User: How can an antibody hold a site where exposed methionines and leucines lie among lysines, an aspartate and bare backbone? The target is a DUF7053 domain-containing protein from Xylariomycetidae, possibly just one domain of it.

Target: MPAETTISTIIPASTSPESVLKALHDHECYIRITCPQLISYKHISGTPNQLNESCLYEVTDKKPIGQTTFKLTLTNRDDGIEANVDGKAPTGALNIISKWVVSGNKLDEVVTIDSNMLMKKMIKGNVEKSHPEQHQGFYAAAAQA

Starting Fv, numbered sequentially along each chain: VH: EVQLQQSGPELVQPGASVKISCKTSGYTFTLIIFHWVKQSHGKSLEWIGGILRENGITSYKQSFKDKATLTVDKSSSTAYMELNSLTSEDSAVYYCATNIFQYWGQGTLVTVSA VL: DILLTQSPAILSVSPGERVSFSCRASQSVRIYLHWFQQRINGSPRLLIEYTDELASGIPSRFSGSGSGTDFTLTINSVESEDIADYYCQQNMSSTETFGSGTKLEIK

Backbone model:
């Protein structure tokens, strides 16, 4: 059974929901905010500026679980973005789906984790601890736009 | 080169406990799951449970939850399995392995004799 | 728990023959199915990871195929050093499980 967790934060009054959505749709911005120790990434396929088109990237990042290279599919939606991470960590394969929605003055992120049980427990805890700061990163990026 | 070194053979009486160690060396990454596997003579491999080295989070096969206790010493990169209330059905070779089972210890023979 | 059933229990073949090992899962394990070799008095050794990926140092005569619930390990041309027990293993669910095993004998 996949694990699921939801992260919800309030968009600051100084920032518009539209600019947050624009930051989410900027795939370089998305990758840099969600991968703070990013080593490299490569665009493989898809058109980044097209709604509902899957864009495939290969990403190398230094995560708490070690340096990983994984496949990231980003699909822009009218009200957010959908991210699908498919990777192989030293401890085993994992799939993580993140659905981001801007709604009113909120940014909601639903994360679904599919891996072995020990990895599920660890990843869920890390997401709940660190992803509110990622939301703040998108707010900062939106303010600069 | 990754290596897993297990503690030596154990001969124990019914009702006793035994603690087996598994020390790793040669890893270049920080995240390690230690798995423990039982193999009775002439039988298949049976997963007992696993433990994350970093924070001690465990998962057990249900049939082993009352039999085995997994612990880890992160600083020495050594995993431990304690088997309690031993019976002749616990006589087996016990292996440790890591992550996706790409590395295995040499096995530890536990013999429970009357 | 996901039950992995291997068949047959014993395969007896001549050197140079192609041999196939079957593993059937009680539920889909998608691609998360791995194969191991265990020689007499030895520890298990990873052969195939993620259904069809050859592990480091494993001869190319070994291959894997399948998906979902039905998986196959194949040795293209059996050698005498291949005498061993062979196990499938899944790590998709909340617990790890090993198959019942298939013994390979050389005539």
């Amino acid at each position: 059974m996949p694990a699921e967790t939801t992260i919800s934060t309030i968009i600051p009054a100084s920032t518009s929901p539209e600019s947050v959505l624009k930051a989410l749709h900027d795939h370089e911005c998305y990758i840099r905010i969600t991968c703070p120790q990013l080593i490299s990434y490569k665009h493989i396929s898809g058109t980044p500026n097209q709604l509902n088109e899957s864009c495939l990237y290969e990403v190398t990042d230094k995560k708490p679980i070690g340096q990983t290279t994984f496949k990231l599919t980003l699909t822009n939606r009218d009200d957010g973005i959908e991210a699908n991470v498919d990777g192989k960590a030293p401890t085993g394969a994992l799939n993580i789906i993140s659905k981001w929605v801007v709604s009113g003055n909120k940014l909601d992120e639903v994360v679904t984790i599919d891996s072995n049980m020990l990895m599920k427990k660890m990843i869920k805890g890390n997401v709940e601890k660190s992803h509110p700061e990622q939301h703040q990163g998108f707010y900062a990026a939106a303010a600069q736009a | 080169e990754v290596q897993l070194q297990q503690s030596g053979p154990e001969l124990v009486q019914p009702g006793a406990s035994v603690k087996i160690s598994c020390k790793t060396s040669g890893y270049t990454f920080t995240l390690i799951i230690f798995h423990w596997v039982k193999q009775s003579h002439g039988k298949s491999l049976e997963w007992i449970g696993g433990i994350l080295r970093e924070n001690g989070i465990t998962s057990y096969k249900q049939s082993f939850k009352d039999k085995a206790t997994l612990t880890v010493d992160k600083s020495s990169s050594t995993a431990y399995m304690e088997l309690n209330s031993l019976t002749s059905e616990d006589s087996a070779v016990y292996y440790c392995a890591t992550n996706i089972f790409q590395y295995w210890g040499q096995g530890t023979l536990v013999t429970v004799s009357a | 728990d996901i039950l992995l059933t291997q068949s047959p229990a014993i395969l007896s073949v001549s050197p140079g023959e192609r041999v196939s090992f079957s593993c059937r899962a009680s539920q889909s394990v998608r691609i998360y199915l791995h194969w191991f070799q265990q020689r007499i008095n030895g520890s298990p050794r990873l052969l195939i990871e993620y259904t069809d990926e050859l592990a480091s140092g494993i001869p190319s005569r070994f291959s894997g195929s399948g998906s979902g619930t039905d998986f196959t390990l194949t040795i293209n041309s059996v050698e005498s050093e291949d005498i061993a027990d062979y196990y499938c293993q899944q790590n998709m669910s909340s617990t790890e499980t090993f198959g019942s095993g298939t013994k390979l004998e050389i005539k």

Expert: It has to bury the greasy side chains without stranding the polar groups. At the start, heavy L31, I33, L52 and I57 cover a patch around target T91, L118 and M122, while light R30 and E53 pair with target D114 and K88. Every structure here is predicted, and each outcome comes from scoring those models, not from measurement.

User: What does heavy N55→Y / light Y32→R do, in CDR-H2 and CDR-L1?

Expert: This candidate scores above the start and becomes the running best. Heavy N55 has no steady partner, whereas tyrosine lays its ring against target M122. Light Y32 simply leans on target A93; arginine forms a salt bridge with D114, hydrogen-bonds to the backbone of A93 and D114, and touches S115. Either replacement could explain the gain.

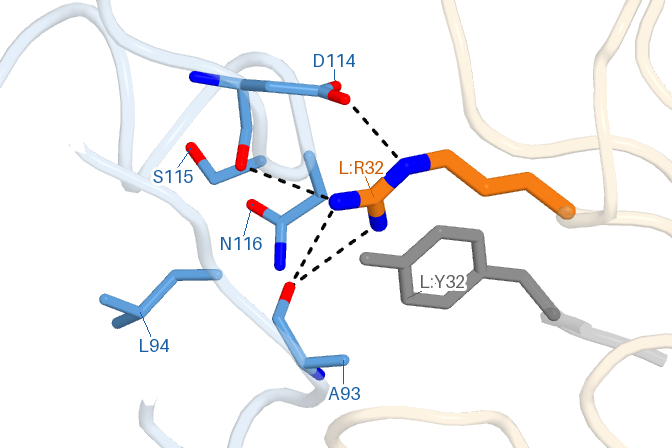
Light Y32→R near target A93, D114 and S115, with the old side chain gray, the new one orange and target residues blue. Only one of the repeated predictions is pictured each time, with dashes for its possible hydrogen bonds; the description keeps to bonds found in a majority of the models.

User: And light N91→D / S94→D, both in CDR-L3?

Expert: The pair is computed to be favorable and joins the running best. Light S94 only grazes target M117, while aspartate rests against it and forms a salt bridge with K120. Light 91 stays at the fringe of target S115 and N116. The new charge pair is a plausible cause, though it isn't isolated.

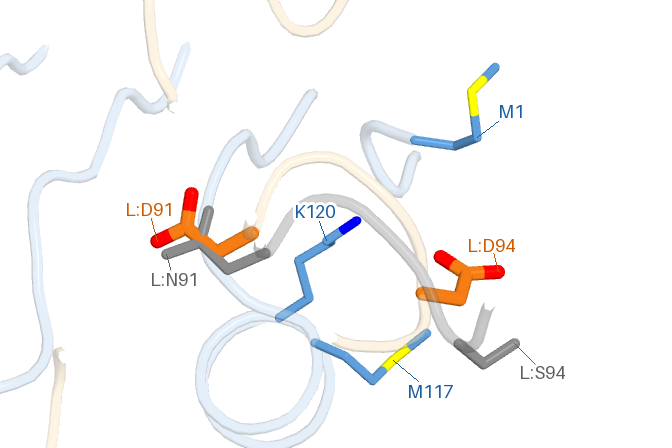
Light N91→D / S94→D, with target M1, M117 and K120.

User: What about heavy I32→F / Y55→F?

Expert: It scores about level with the running best, so neither is kept. Heavy I32, in CDR-H1, has no stable contact, and phenylalanine reaches target I65, P90 and T91 without a net benefit. Heavy F55 still meets target M122, suggesting the tyrosine hydroxyl is dispensable.

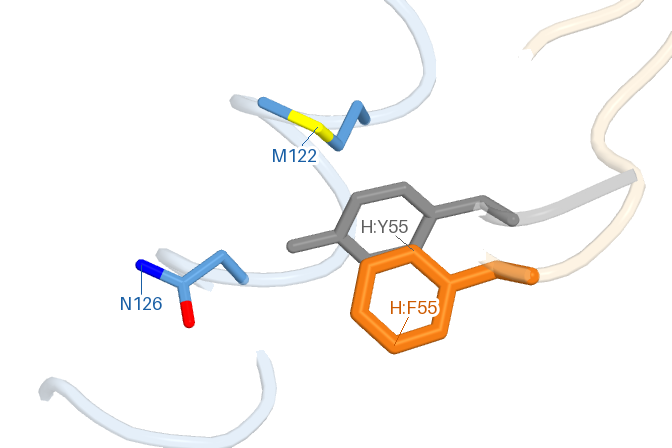
Heavy Y55→F beside target M122 and N126.

User: How does heavy L52→Q / light E96→R fare?

Expert: A much weaker binder is expected. In CDR-H2, heavy L52 lies against target M122; glutamine shifts to L118, and heavy I57 and T58 lose their hold on M122 and K121. An amide may suit this oily patch poorly. Light 96, in CDR-L3, only skims target N116 either way, but its charge reversal could also matter.

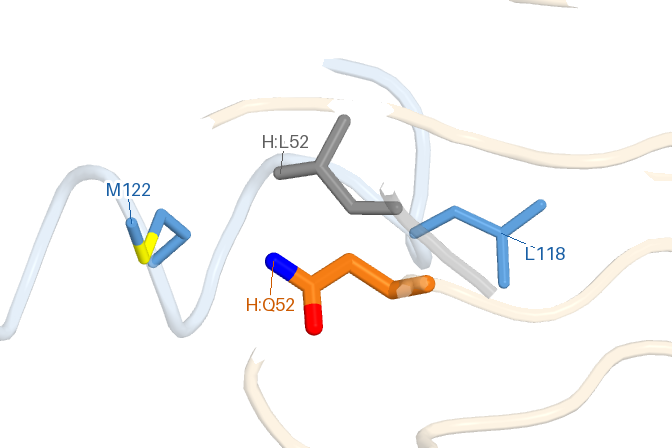
Heavy L52→Q with target L118 and M122.

User: What happens with heavy I33→V / light D94→E?

Expert: That combination scores far below the running best. Valine in CDR-H1 keeps isoleucine's contacts with target T91 and L118, but may fill the space less well. Light E94 still touches target M117 yet loses the K120 salt bridge, so an acid's length seems to matter along with its charge.

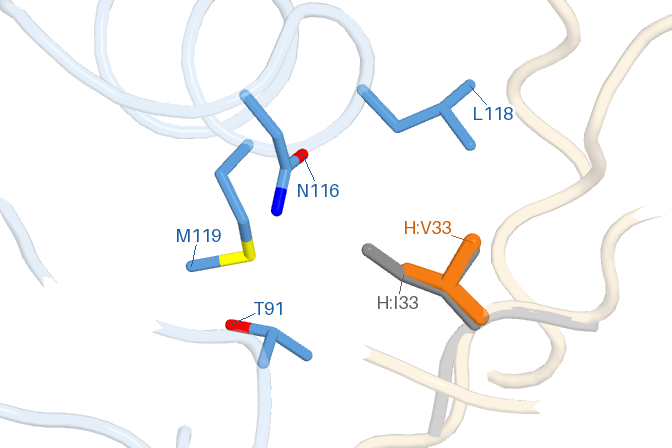
Heavy I33→V among target T91, N116, L118 and M119.

User: And heavy L52→N / light D91→Y?

Expert: These are computed to be unfavorable. Asparagine gives up leucine's firm contact with target M122. Unlike the aspartate, light Y91 reaches target T91 and G92 and hydrogen-bonds to N116 and the T91 backbone. However, heavy N99 and light R32 lose their bonds to the backbone of target P90 and A93, so the new contacts may come at the expense of established ones.

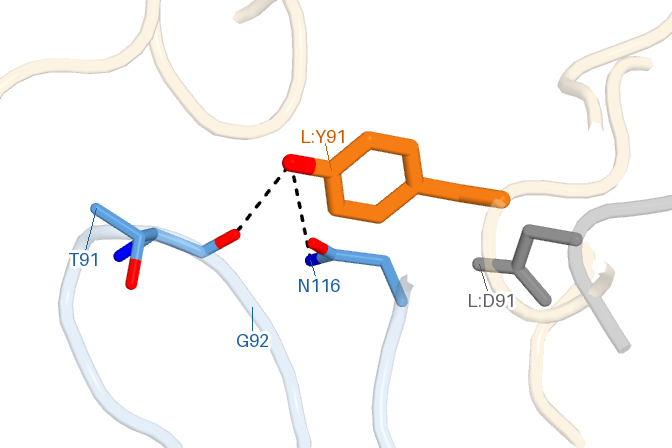
Light D91→Y with target T91, G92 and N116.

User: What comes of heavy Y55→V / light Q27→F?

Expert: The score is essentially unchanged, and the running best stays. Valine retains little of tyrosine's contact with target M122, while phenylalanine in CDR-L1 settles against target M1, which glutamine only brushes. The effects may cancel, or both may be small.

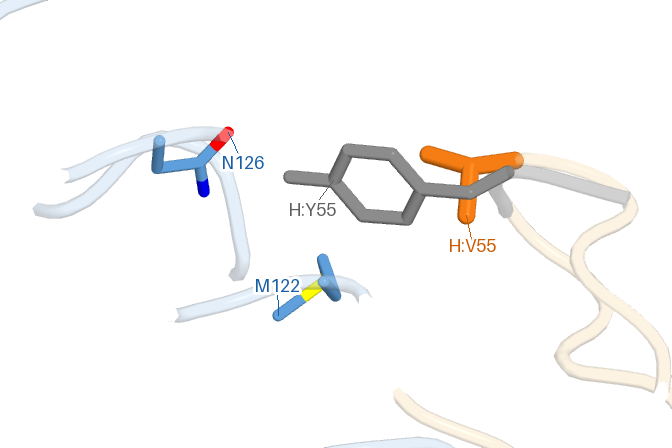
Heavy Y55→V near target M122 and N126.

User: Suppose two positions revert, with light R32→Y / D94→S?

Expert: The candidate is expected to be a weaker binder. Light Y32 touches only target A93, and S94 only M117. Both salt bridges, to D114 and K120, disappear along with arginine's backbone hydrogen bonds. This supports the two charged residues together, without dividing the credit.

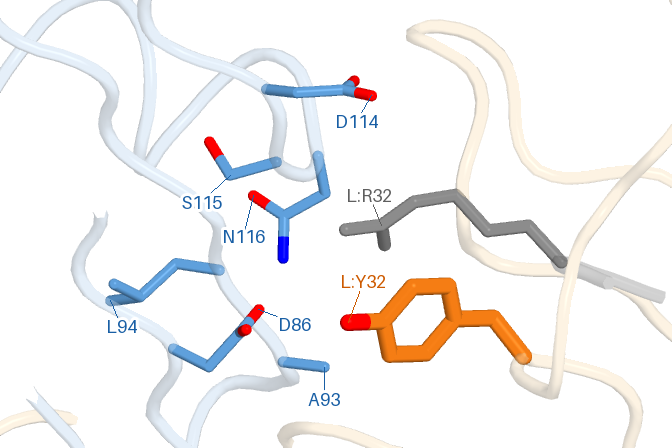
Light R32→Y with target A93, D114 and their neighbors.

User: How about heavy L52→Y / light R30→I?

Expert: It scores below the running best. Tyrosine adds target T91 and L118 to leucine's M122 contact, though heavy L31 loses M119. In CDR-L1, isoleucine cannot replace arginine's salt bridge to target D114. That lost pairing, or crowding by the ring, may be responsible.

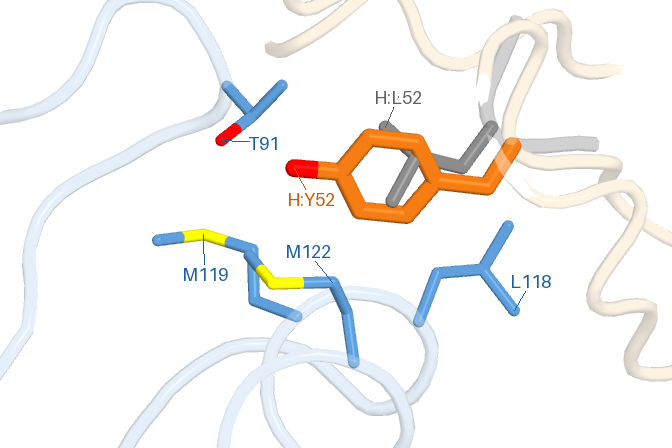
Heavy L52→Y among target T91, L118, M119 and M122.

User: And heavy I33→V / light S93→G?

Expert: This pairing is computed to be unfavorable. Valine again keeps target T91 and L118, and light 93, in CDR-L3, stays marginal to target M1 and K120, with glycine also skimming M117. The contacts explain little, but a second loss involving heavy V33 suggests that isoleucine's extra carbon counts.

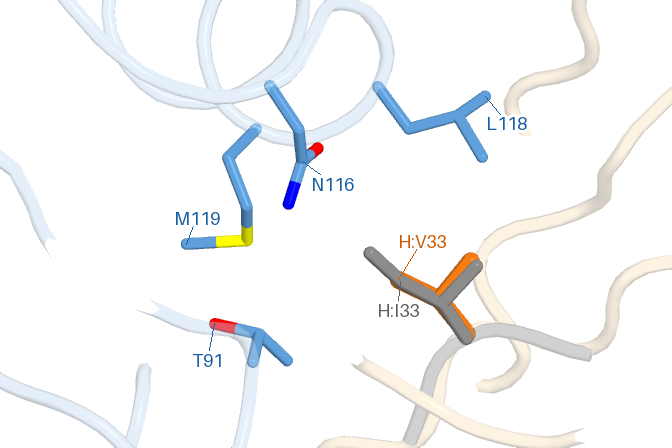
Heavy I33→V with target T91, L118 and nearby residues.

User: What does heavy G50→R / light S93→R give?

Expert: It scores far below the running best, and the prediction finds no reliable binding arrangement. Heavy G50, in CDR-H2, just reaches target L118, and light S93 lies near M1 and K120. Arginine might crowd the first spot or repel the lysine at the second, but that is conjecture.

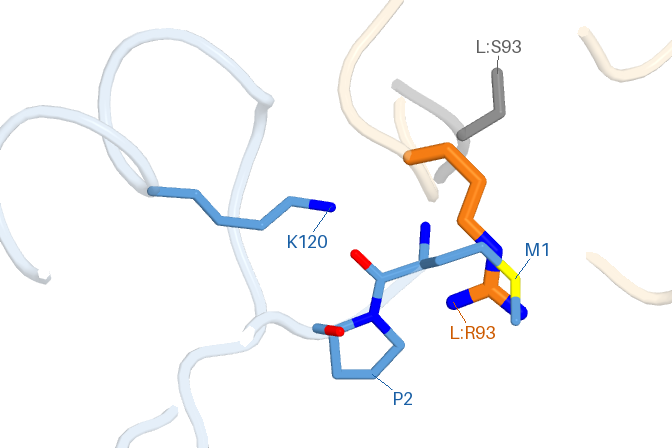
Light S93→R laid onto the earlier design's pose, near target M1, P2 and K120.

User: What about heavy Y55→F / light Y50→V?

Expert: Weaker binding is expected. Heavy F55 preserves the target M122 contact. In CDR-L2, light Y50 rests on target A93 and hydrogen-bonds to its backbone, and valine does neither. Since F55 also appears in a neutral candidate, the valine is the likelier cause.

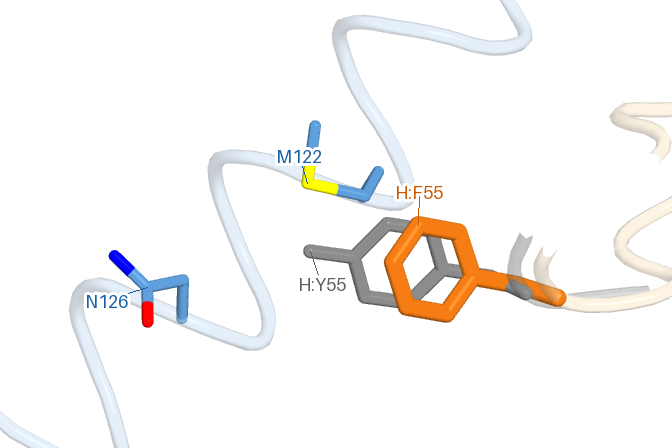
Heavy Y55→F next to target M122 and N126.

User: And heavy I57→Q / light R30→W?

Expert: Together they score below the running best. Heavy I57, in CDR-H2, spans target K121 and M122, whereas glutamine keeps only K121. Tryptophan forfeits the light R30 salt bridge to target D114 and finds no lasting partner. Both nonpolar cover and charge pairing shrink, and either may be costly.

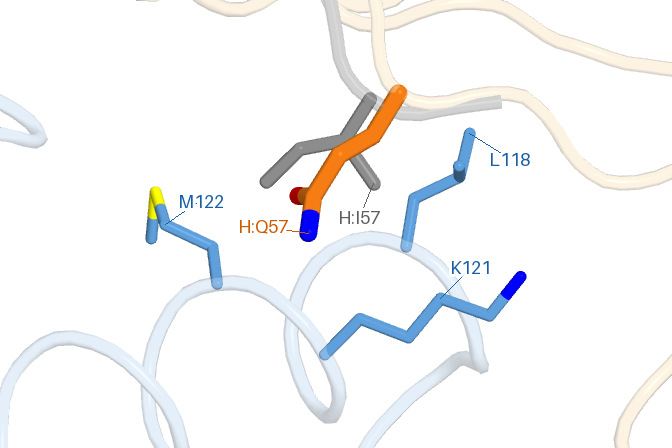
Heavy I57→Q with target L118, K121 and M122.

User: How does light Y50→I / D91→T do?

Expert: The prediction is unfavorable. Isoleucine loses tyrosine's contact and hydrogen bond with target A93, and threonine loses aspartate's faint touch on S115 and N116. As with valine, a branched aliphatic side chain at light 50 seems to lack the reach and the hydroxyl.

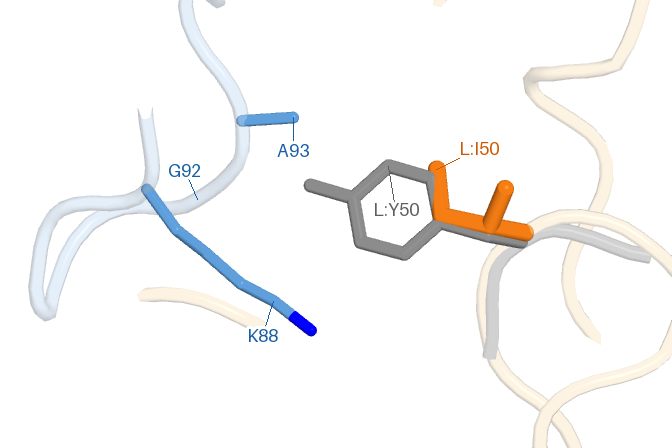
Light Y50→I near target K88, G92 and A93.

User: What of heavy L31→F / light E96→L?

Expert: This candidate is expected to be a weaker binder. In CDR-H1, phenylalanine keeps leucine's contacts with target I65 and M119 but trades T91 for M122, and heavy N99 loses its hydrogen bond to the P90 backbone. The ring may shift that target loop. Light L96 also drops glutamate's slight contact with target N116, so the blame is uncertain.

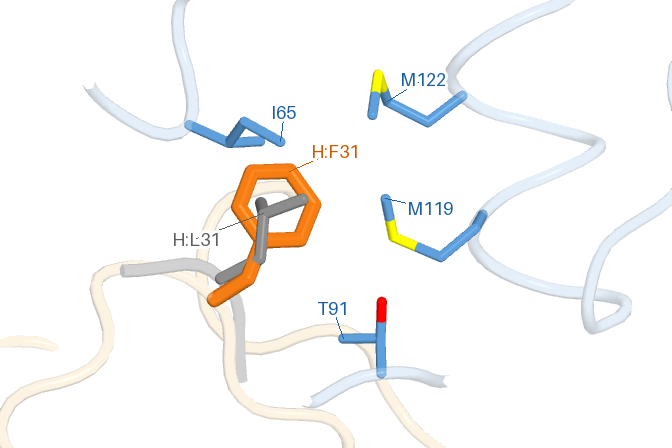
Heavy L31→F among target I65, T91, M119 and M122.

User: And light M92→A / S93→G?

Expert: It scores above the running best and takes its place. In CDR-L3, light A92 keeps methionine's backbone-to-backbone hydrogen bond with target M1, which needs no long side chain. Glycine brushes target M1 and M117, where serine brushes M1 and K120. These contacts don't explain the gain; smaller residues may let the loop settle more easily.

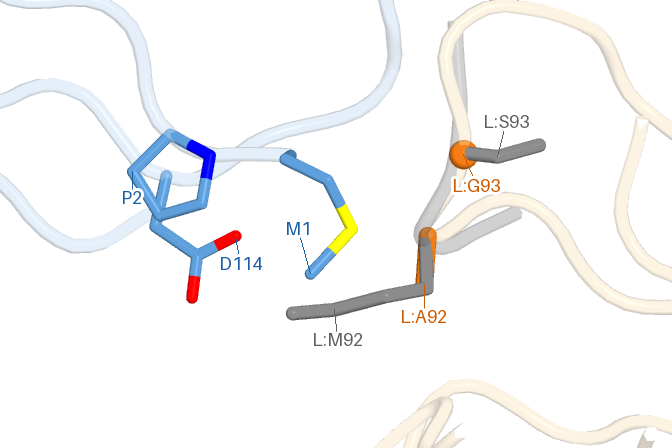
Light M92→A / S93→G with target M1, P2 and D114.

User: Which design comes out best overall?

Expert: That one, which carries heavy N55→Y and light Y32→R / N91→D / M92→A / S93→G / S94→D. It scores far above the start, and its interface is predicted with confidence.

Final Fv: VH: EVQLQQSGPELVQPGASVKISCKTSGYTFTLIIFHWVKQSHGKSLEWIGGILREYGITSYKQSFKDKATLTVDKSSSTAYMELNSLTSEDSAVYYCATNIFQYWGQGTLVTVSA VL: DILLTQSPAILSVSPGERVSFSCRASQSVRIRLHWFQQRINGSPRLLIEYTDELASGIPSRFSGSGSGTDFTLTINSVESEDIADYYCQQDAGDTETFGSGTKLEIK

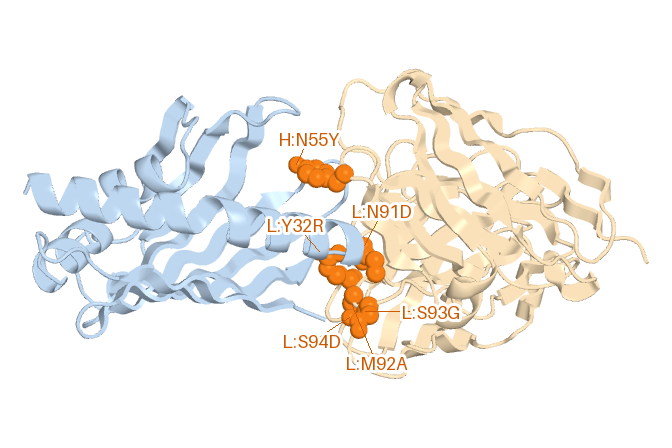
The whole final complex, with the target pale blue, the binder pale orange and side chains that differ from the start as orange spheres.

User: So what does this target want from a binder?

Expert: The predictions favor nonpolar cover from the heavy chain and polar partners from the light chain, though paired replacements make each assignment an inference. Heavy L31, I33, L52 and I57 supply medium-sized aliphatic side chains over target I65, T91 and the helix from L118 to M122. Heavy Y55 adds a ring there but appears more tolerant of change. Heavy F29 and N99 hold target P90, and T58 hydrogen-bonds with K121.

On the light chain, the models favor arginines at 30 and 32 for target D114, tyrosine at 50 for the A93 backbone, and small residues at 92 and 93, with E53 pairing with target K88. Aspartate is preferred at light 94, although the final model shows it against target M117 without the K120 salt bridge.

The predictions argue against amides at heavy 52 or 57, a shorter side chain at heavy 33, and rings at heavy 31 or 52. They also disfavor losing the light arginines or Y50, and putting arginine at heavy 50 and light 93 together. Added contact seems to help only when the existing hydrogen bonds and charge pairs survive.